# A nanobody against an AIDA repeat-containing protein from Escherichia coli

Target sequence: INTDIVSGLQQIMANGTAEGSIINGGSQVVNEGGLAENSVLNDGGTLDVREKGSATGIQQSSQGALVATTRATRVTGTRADGVAFSIEQGAANNILLANGGVLTVESDTSSDKTQVNMGGREIVKTKATATGRTLTGGEQIVEGVANETTINDGGI

Starting nanobody: QVQLVESGGGSVQAGGSLRLSCAASGSTSRIRNMGWFRQAPGKEREGVAALETLLGTTYYADSVKGRFTVSLDNAKNTVYLQMNSLKPEDTALYYCAASRFPYDDLLSPKLYDYWGQGTQVTVSA

Structure prediction before any mutation:
Amino acid sequence: INTDIVSGLQQIMANGTAEGSIINGGSQVVNEGGLAENSVLNDGGTLDVREKGSATGIQQSSQGALVATTRATRVTGTRADGVAFSIEQGAANNILLANGGVLTVESDTSSDKTQVNMGGREIVKTKATATGRTLTGGEQIVEGVANETTINDGGI
Amino acid sequence: QVQLVESGGGSVQAGGSLRLSCAASGSTSRIRNMGWFRQAPGKEREGVAALETLLGTTYYADSVKGRFTVSLDNAKNTVYLQMNSLKPEDTALYYCAASRFPYDDLLSPKLYDYWGQGTQVTVSA
Repeated sequence: INTDIVSGLQQIMANGTAEGSIINGGSQVVNEGGLAENSVLNDGGTLDVREKGSATGIQQSSQGALVATTRATRVTGTRADGVAFSIEQGAANNILLANGGVLTVESDTSSDKTQVNMGGREIVKTKATATGRTLTGGEQIVEGVANETTINDGGI
Repeated sequence: QVQLVESGGGSVQAGGSLRLSCAASGSTSRIRNMGWFRQAPGKEREGVAALETLLGTTYYADSVKGRFTVSLDNAKNTVYLQMNSLKPEDTALYYCAASRFPYDDLLSPKLYDYWGQGTQVTVSA
């Protein structure tokens, strides 16, 4: 089901599917058992993929707020700079966080090469491991293990 | 920028009730969590009650479950904390907080970006 989300909220429930949503300032929430395919996450929009939710084929603008957890079933897409990102089987790779974007790296899971720009936040839970992160104006909260972090101007 | 102003604090005897209010102003459309925290003298700030604004889910510390209720009035950009069956142990400076990040650990103060100045609640035996 295609939906333009200009403001407000769309929820995708278990066994529900949305295709080709355009998120321009509202929020799309993918709950457990839901699937969003080919969402376009524009500046000002929020795409929130909860535990056991799936979102594939995401096209993320540089200021599109991706909110996700490593316990999502599958999150895949392409950043505005052309880099592919993924969360699969408890491993997050190349996630871009900006403008309210959040990655929660849950216990016994991992992230690699997360890019955390202004307004983004990566949370590394106890017994989780985050490796190779770049903080450019973004924030990280670490309760677990963080390795090989690069901190640029404004990162913390 | 978000500004938070608490009101409704005061003194009450044990068993009494108070209702705290927190008015939010500024760039409130991006707020994803709002919560109430408290700090007694000599103790660390602790989470009391919080809600996630997108789906309306509420969270409570074990010490207040069944006695306190957090709610949100979107039309007034105001979050409330209804405190019933108050105990002397509830005496503290109560803070409203807001975050732009929707997490499942809403009672952790380190996850909140904006804070009010606090309102005192005193419960006498």

The site lay across a series of target strands and their adjoining loops. It mixed aliphatic residues (L9, V29, V67, V102, I123, I141), glycines (G100, G119, G120), and acidic and basic side chains (D48, R50, E106, R121, K125, E139, E143).

All structures and binding outcomes here were computed, and none was measured experimentally. Numbering is sequential along each chain and follows no antibody convention. The starting nanobody, which had no reliable modeled pose, served as the first running best.

## L111->I

The predicted result of L111->I, in the binder's CDR3, was no real difference in affinity. Exchanging one aliphatic isomer for another left the pose unresolved, and the starting design was kept.

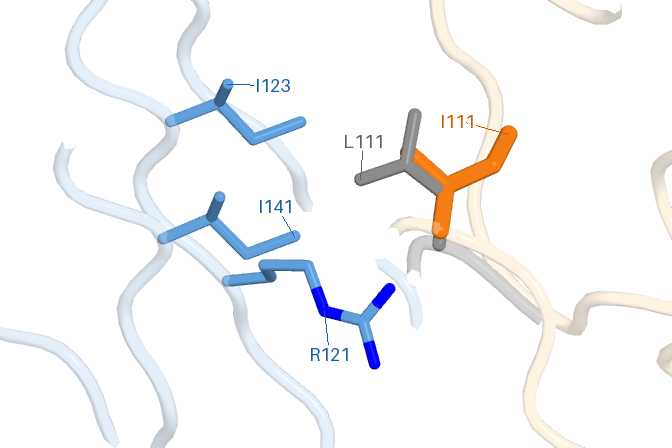
L111->I near target R121, I123 and I141, with the old side chain gray, the new one orange and target residues blue. The close-ups each come from a single predicted structure, whose polar contacts are dashed; the text follows the consensus of the predictions, so the two can differ.

## L54->F + S99->Y

The L54->F + S99->Y variant was predicted to bind less avidly than the running best. It added aromatic bulk to CDR2 and CDR3, but without a dependable pose no contact could explain the decline. Both replacements were discarded.

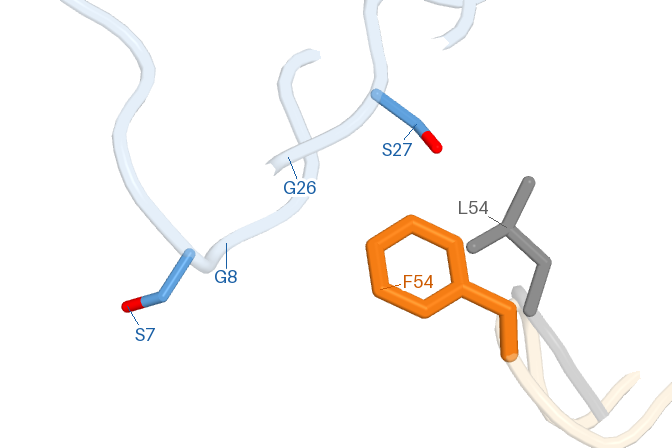
L54->F near target S7, G8, G26 and S27, with the old binder superimposed on the new pose.

## L54->A + Y103->V

With L54->A + Y103->V, engagement with the target was expected to be impaired. Smaller side chains in the same two loops also left the binder's placement uncertain, and neither was retained.

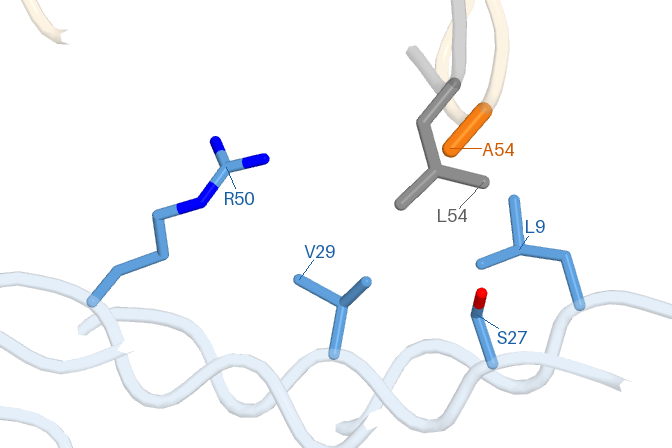
L54->A beside target L9, S27, V29 and R50.

## L55->G + Y103->W + D113->P

Predicted affinity after L55->G + Y103->W + D113->P was reduced. Glycine loosens a backbone, tryptophan adds bulk and proline restricts it, but no trustworthy pose emerged to show which mattered. The starting design remained the running best.

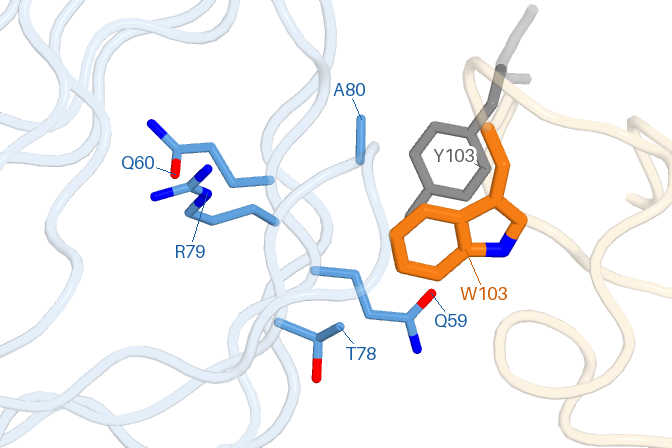
Y103->W near target Q59, Q60, T78, R79 and A80, with the old binder superimposed on the new pose.

## K110->L + L111->Y

For K110->L + L111->Y, modeled binding improved, and a well-defined pose appeared. In CDR3, L110 packed against target I141 and E143, while Y111 lay against target I123, K125 and I141 and hydrogen-bonded to E143. The exposed isoleucines plausibly suited these largely nonpolar partners, although the two contributions could not be separated. This variant became the running best.

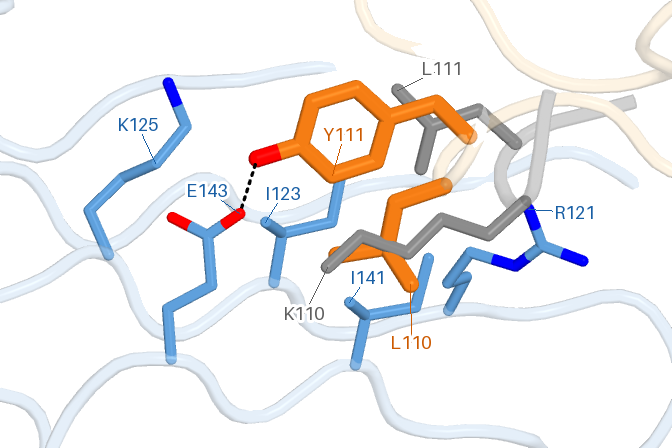
K110->L + L111->Y beside target R121, I123, K125, I141 and E143.

## S99->T + F101->Y + S108->E

The computed affinity of S99->T + F101->Y + S108->E came out ahead, and all three CDR3 replacements were carried forward. Y101 kept the phenylalanine's packing on target G100, V102, G119, G120 and R121, and added a hydrogen bond to the G119 backbone. Glycines leave the main chain accessible, which may suit a flat ring with a polar tip.

Binder T99, like the serine, only grazed target R121, and E108 brought a previously unengaged position unfavorably near target E143. Elsewhere, binder R30 lost its packing on target N99, while binder E52 and R100 no longer sat near the like charges of target D48 and R121, respectively. The gain therefore had several possible sources.

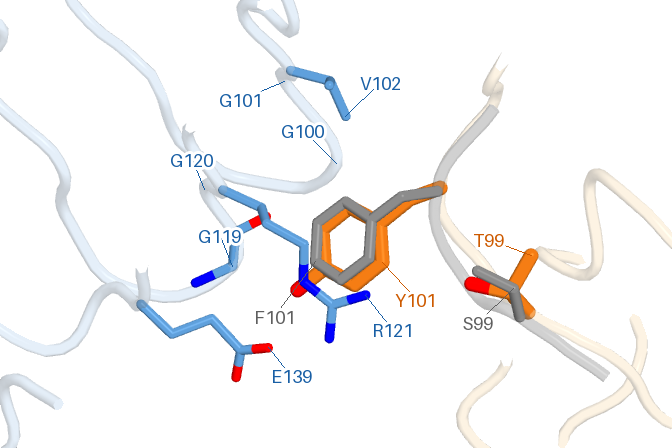
S99->T + F101->Y beside target G100, G101, V102, G119, G120, R121 and E139.

## P102->Y

P102->Y registered as a probable gain in predicted affinity. The CDR3 proline had packed only on target V67. Tyrosine kept that contact and reached target R50, both packing against it and hydrogen-bonding to it. An aromatic ring can lie along an arginine while offering a polar partner, a likely basis for the gain. This single replacement was adopted.

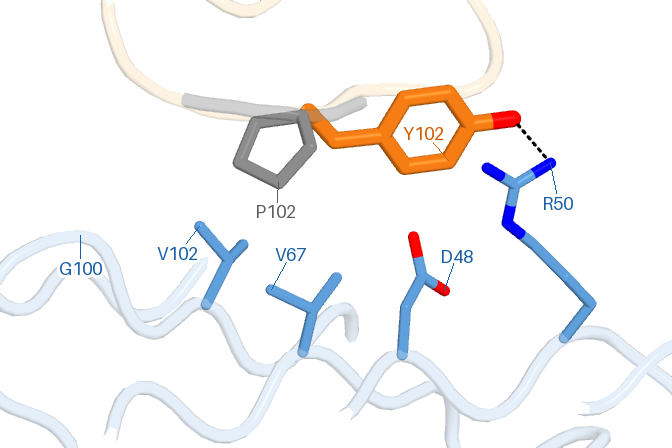
P102->Y beside target D48, R50, V67, G100 and V102.

## R30->S + Y111->D

The R30->S + Y111->D variant was predicted to bind far less avidly, and its pose became indeterminate. In the running best, R30 of CDR1 hydrogen-bonded to the backbone of target N99, and Y111 covered target I123 and I141. Serine may have lacked the reach, while aspartate would put a charge against isoleucines and near target E143. The pair was rejected.

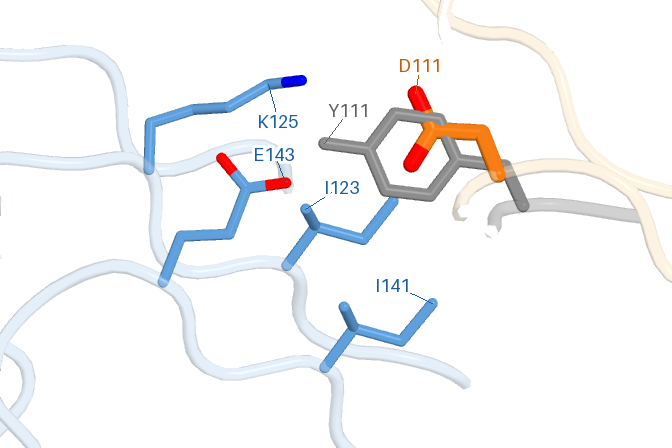
Y111->D beside target I123, K125, I141 and E143.

## L54->Y + Y103->T + D113->A

With L54->Y + Y103->T + D113->A, engagement was expected to be severely impaired, and no reliable pose remained. Binder L54 had packed on target L9 and S27, Y103 had packed on target I123 and hydrogen-bonded to R121, and D113 had formed a salt bridge with that arginine. Losing both polar links to R121 may have been costly, though CDR2 changed too. None of the replacements was kept.

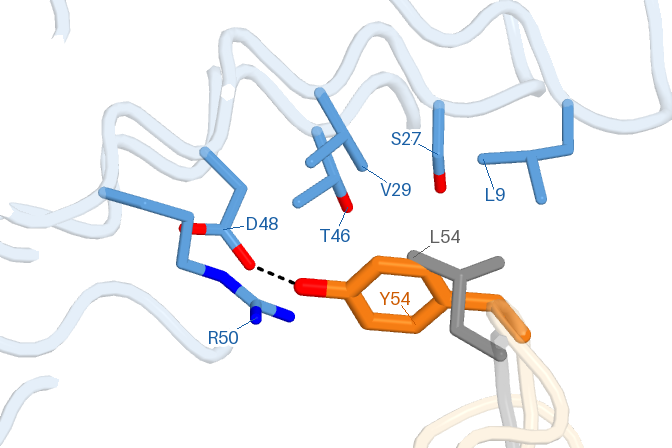
L54->Y near target L9, S27, V29, T46, D48 and R50.

## T99->D + Y102->P + Y111->F

Predicted affinity after T99->D + Y102->P + Y111->F was sharply reduced, again without a settled pose. Restoring proline undid the favorable tyrosine at target R50, phenylalanine lacked the hydroxyl to bond with target E143, and aspartate added charge where threonine had only brushed target R121. Only the proline had previously been compared in isolation. The running best stood.

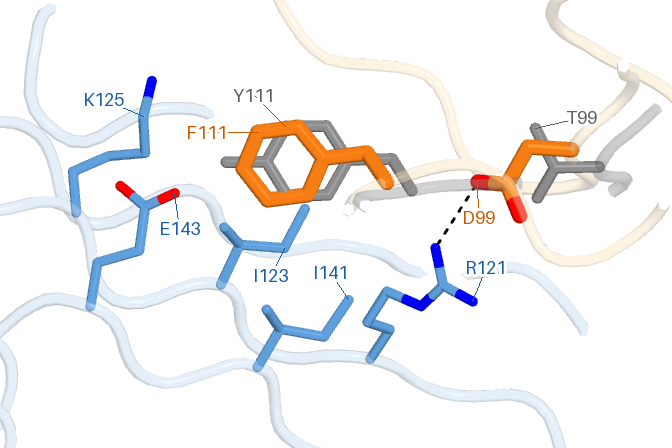
T99->D + Y111->F near target R121, I123, K125, I141 and E143.

## R30->K + L54->Y

For R30->K + L54->Y, modeled binding deteriorated, although the pose survived. Lysine lost the arginine's bond to the target N99 backbone and merely skimmed target G44. Y54 touched target S27 but no longer L9, and binder L55 left target V29, suggesting that the larger ring disturbed a snug aliphatic fit. New packing by binder Y103 on target V102 and R121, and a backbone hydrogen bond from binder Y111 to R121, did not compensate. The variant was set aside.

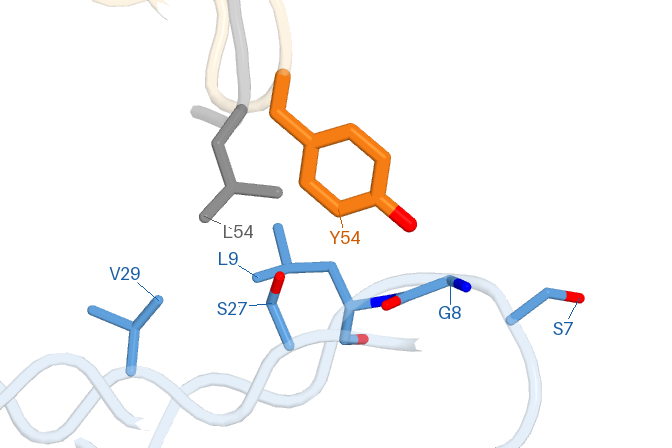
L54->Y beside target S7, G8, L9, S27 and V29.

## R100->N + Y103->S + Y111->L

The computed affinity of R100->N + Y103->S + Y111->L came out ahead, making it the running best. Back at leucine, binder position 111 gave up target K125 and E143, kept its packing on I123 and I141, and formed a backbone hydrogen bond to R121. S103 lost the tyrosine's bond to R121 and scarcely reached I123. Neither residue at binder position 100 made steady contact.

The contacts did not readily explain the gain, though removing a positive charge from a loop facing target R121 may have helped. Tyrosine was evidently dispensable at both 103 and 111.

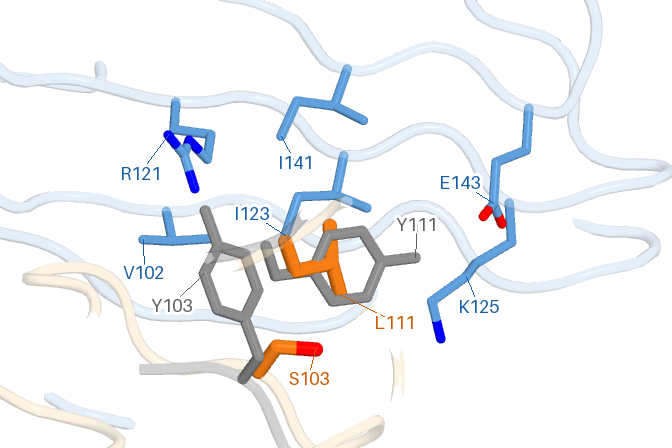
Y103->S + Y111->L beside target V102, R121, I123, K125, I141 and E143.

## Y102->N

The prediction for Y102->N was a large loss in affinity. Asparagine lost both the packing and the hydrogen bond at target R50, and only grazed target D48, V67 and V102. Binder L110 also left target E143, while binder D104 moved away from the like-charged target E51. Together with the proline comparison, this suggested that the position needed tyrosine's reach and broad face, for which a small polar group was no substitute. Y102 stayed.

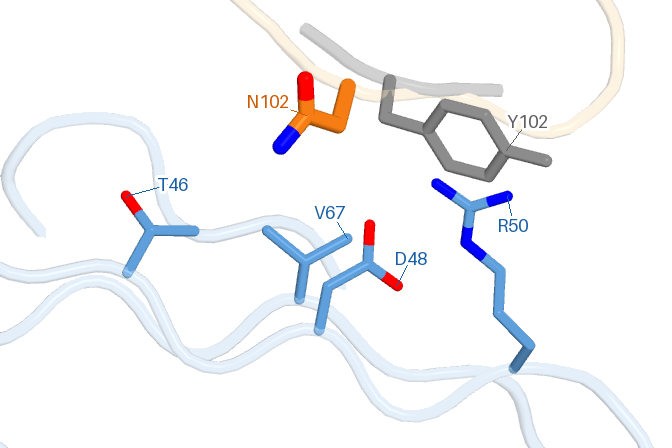
Y102->N beside target T46, D48, R50 and V67.

## L55->E + Y101->F

The L55->E + Y101->F variant was predicted to bind far less avidly, and it lacked a credible pose. Binder L55 had rested on target L9, Q11 and V29, a largely nonpolar patch where a carboxylate would be costly to bury. Phenylalanine removed the hydroxyl available to the target G119 backbone. Either change could have contributed, and both were dropped.

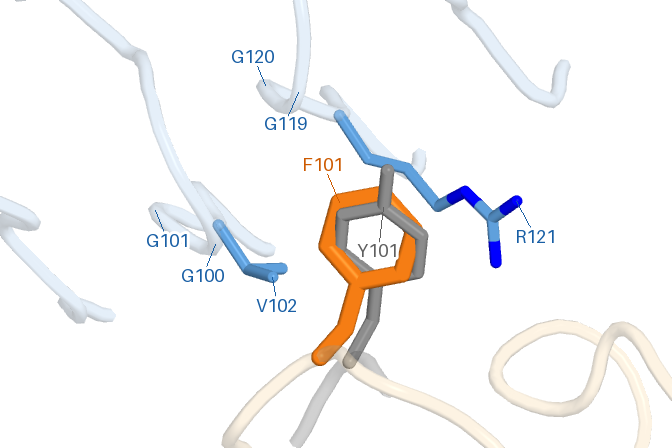
Y101->F near target G100, G101, V102, G119, G120 and R121.

## R30->Y + T99->M

With R30->Y + T99->M, engagement was expected to be impaired. Binder R30 had hydrogen-bonded to target N99, including its backbone, whereas tyrosine found no steady partner. M99 remained marginal at target R121. Binder R32 also lost its salt bridge to target D48, along with its proximity to R50. Weaker CDR1 anchoring was a plausible cause, and the pair was not kept.

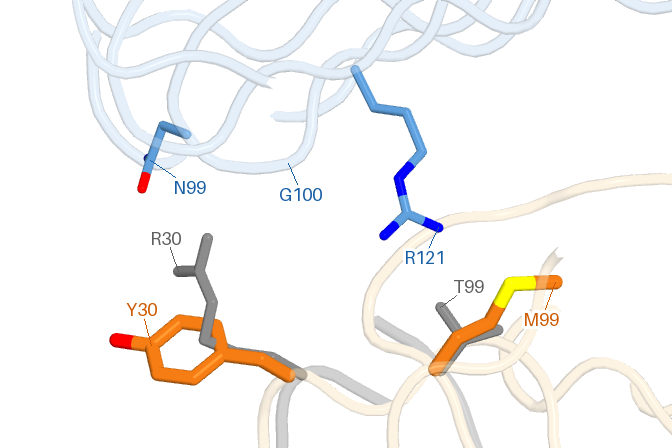
R30->Y + T99->M near target N99, G100 and R121.

## Y101->F + D113->S

Predicted affinity after Y101->F + D113->S was greatly reduced, and the pose was no longer defined. The variant gave up the hydrogen bond to target G119 and the salt bridge to target R121, which apparently outweighed any relief from removing a charge near target E139. F101 had supported a pose in an earlier design, so the hydroxyl could not simply be assigned the whole loss. The running best was unchanged.

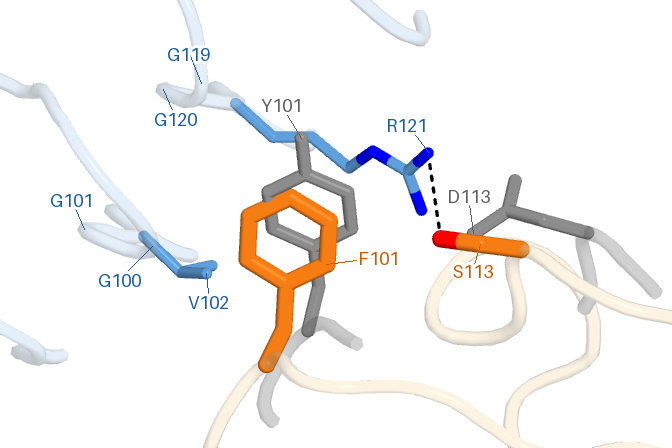
Y101->F + D113->S near target G100, G101, V102, G119, G120 and R121.

## D104->S + D105->Y

For D104->S + D105->Y, modeled binding improved, and both CDR3 replacements were adopted. D104 had formed a salt bridge with target K125 but sat near target E51 and E106; serine made no steady contact. D105 had hardly reached K125, whereas tyrosine packed on K125 and E106 and hydrogen-bonded to the latter. Binder E108 took over the bridge to K125, and binder L55 gained packing on target R50. Less repulsion and more packing may both have contributed.

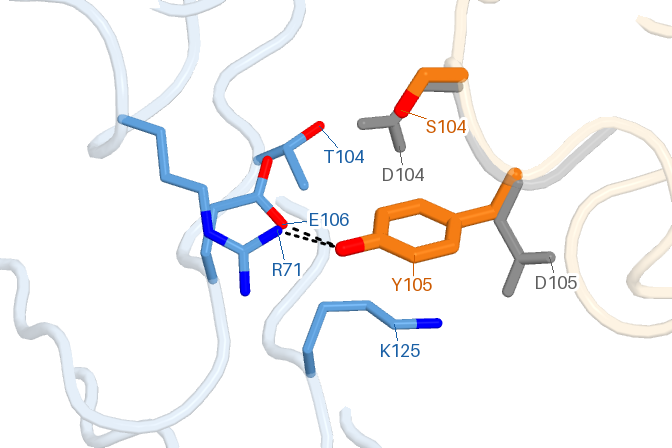
D104->S + D105->Y beside target R71, T104, E106 and K125.

## The resulting design

That variant was the best overall, predicted to bind far better than the start and with a confidently modeled interface. It carried S99->T + R100->N + F101->Y + P102->Y + Y103->S + D104->S + D105->Y + S108->E + K110->L, all in CDR3.

Final nanobody: QVQLVESGGGSVQAGGSLRLSCAASGSTSRIRNMGWFRQAPGKEREGVAALETLLGTTYYADSVKGRFTVSLDNAKNTVYLQMNSLKPEDTALYYCAATNYYSSYLLEPLLYDYWGQGTQVTVSA

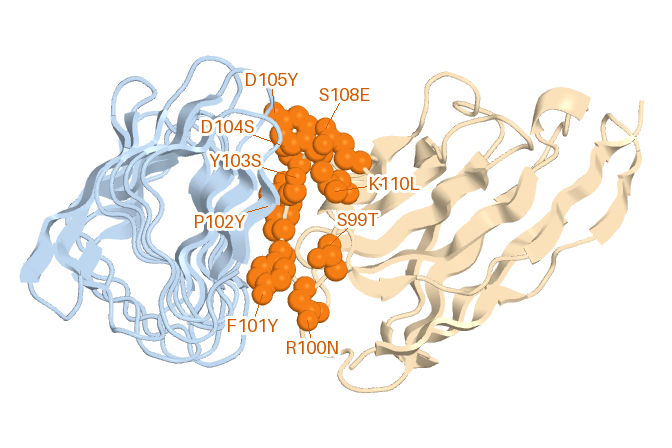
The final complex, with the target pale blue, the binder pale orange and side chains that differ from the start as orange spheres.

## What this target wants from a binder

The predictions favored tyrosines in CDR3, where a ring could pack and hydrogen-bond at once: Y101 on the target's glycine-rich surface around G119, Y102 on target R50 and V67, and Y105 on target E106 and K125. Only position 102 was supported by single replacements.

They also favored leucines at both ends of the site, with binder L54 and L55 over target L9 and V29, L110 on target I141, and L111 on target I123 and I141. Salt bridges joined binder R32, E52, E108 and D113 to target D48, R50, K125 and R121, respectively. Small or neutral residues sufficed at binder positions 99, 100, 103 and 104.

The predictions argued against shortening Y102 and, less directly, against acids on the aliphatic patches, aromatics at binder position 54, and an acidic pair at 104 and 105. Variants that gave up binder D113, R30 or the Y101 hydroxyl all fared worse in the models, though always alongside other replacements, and R30 was not among the final contacts.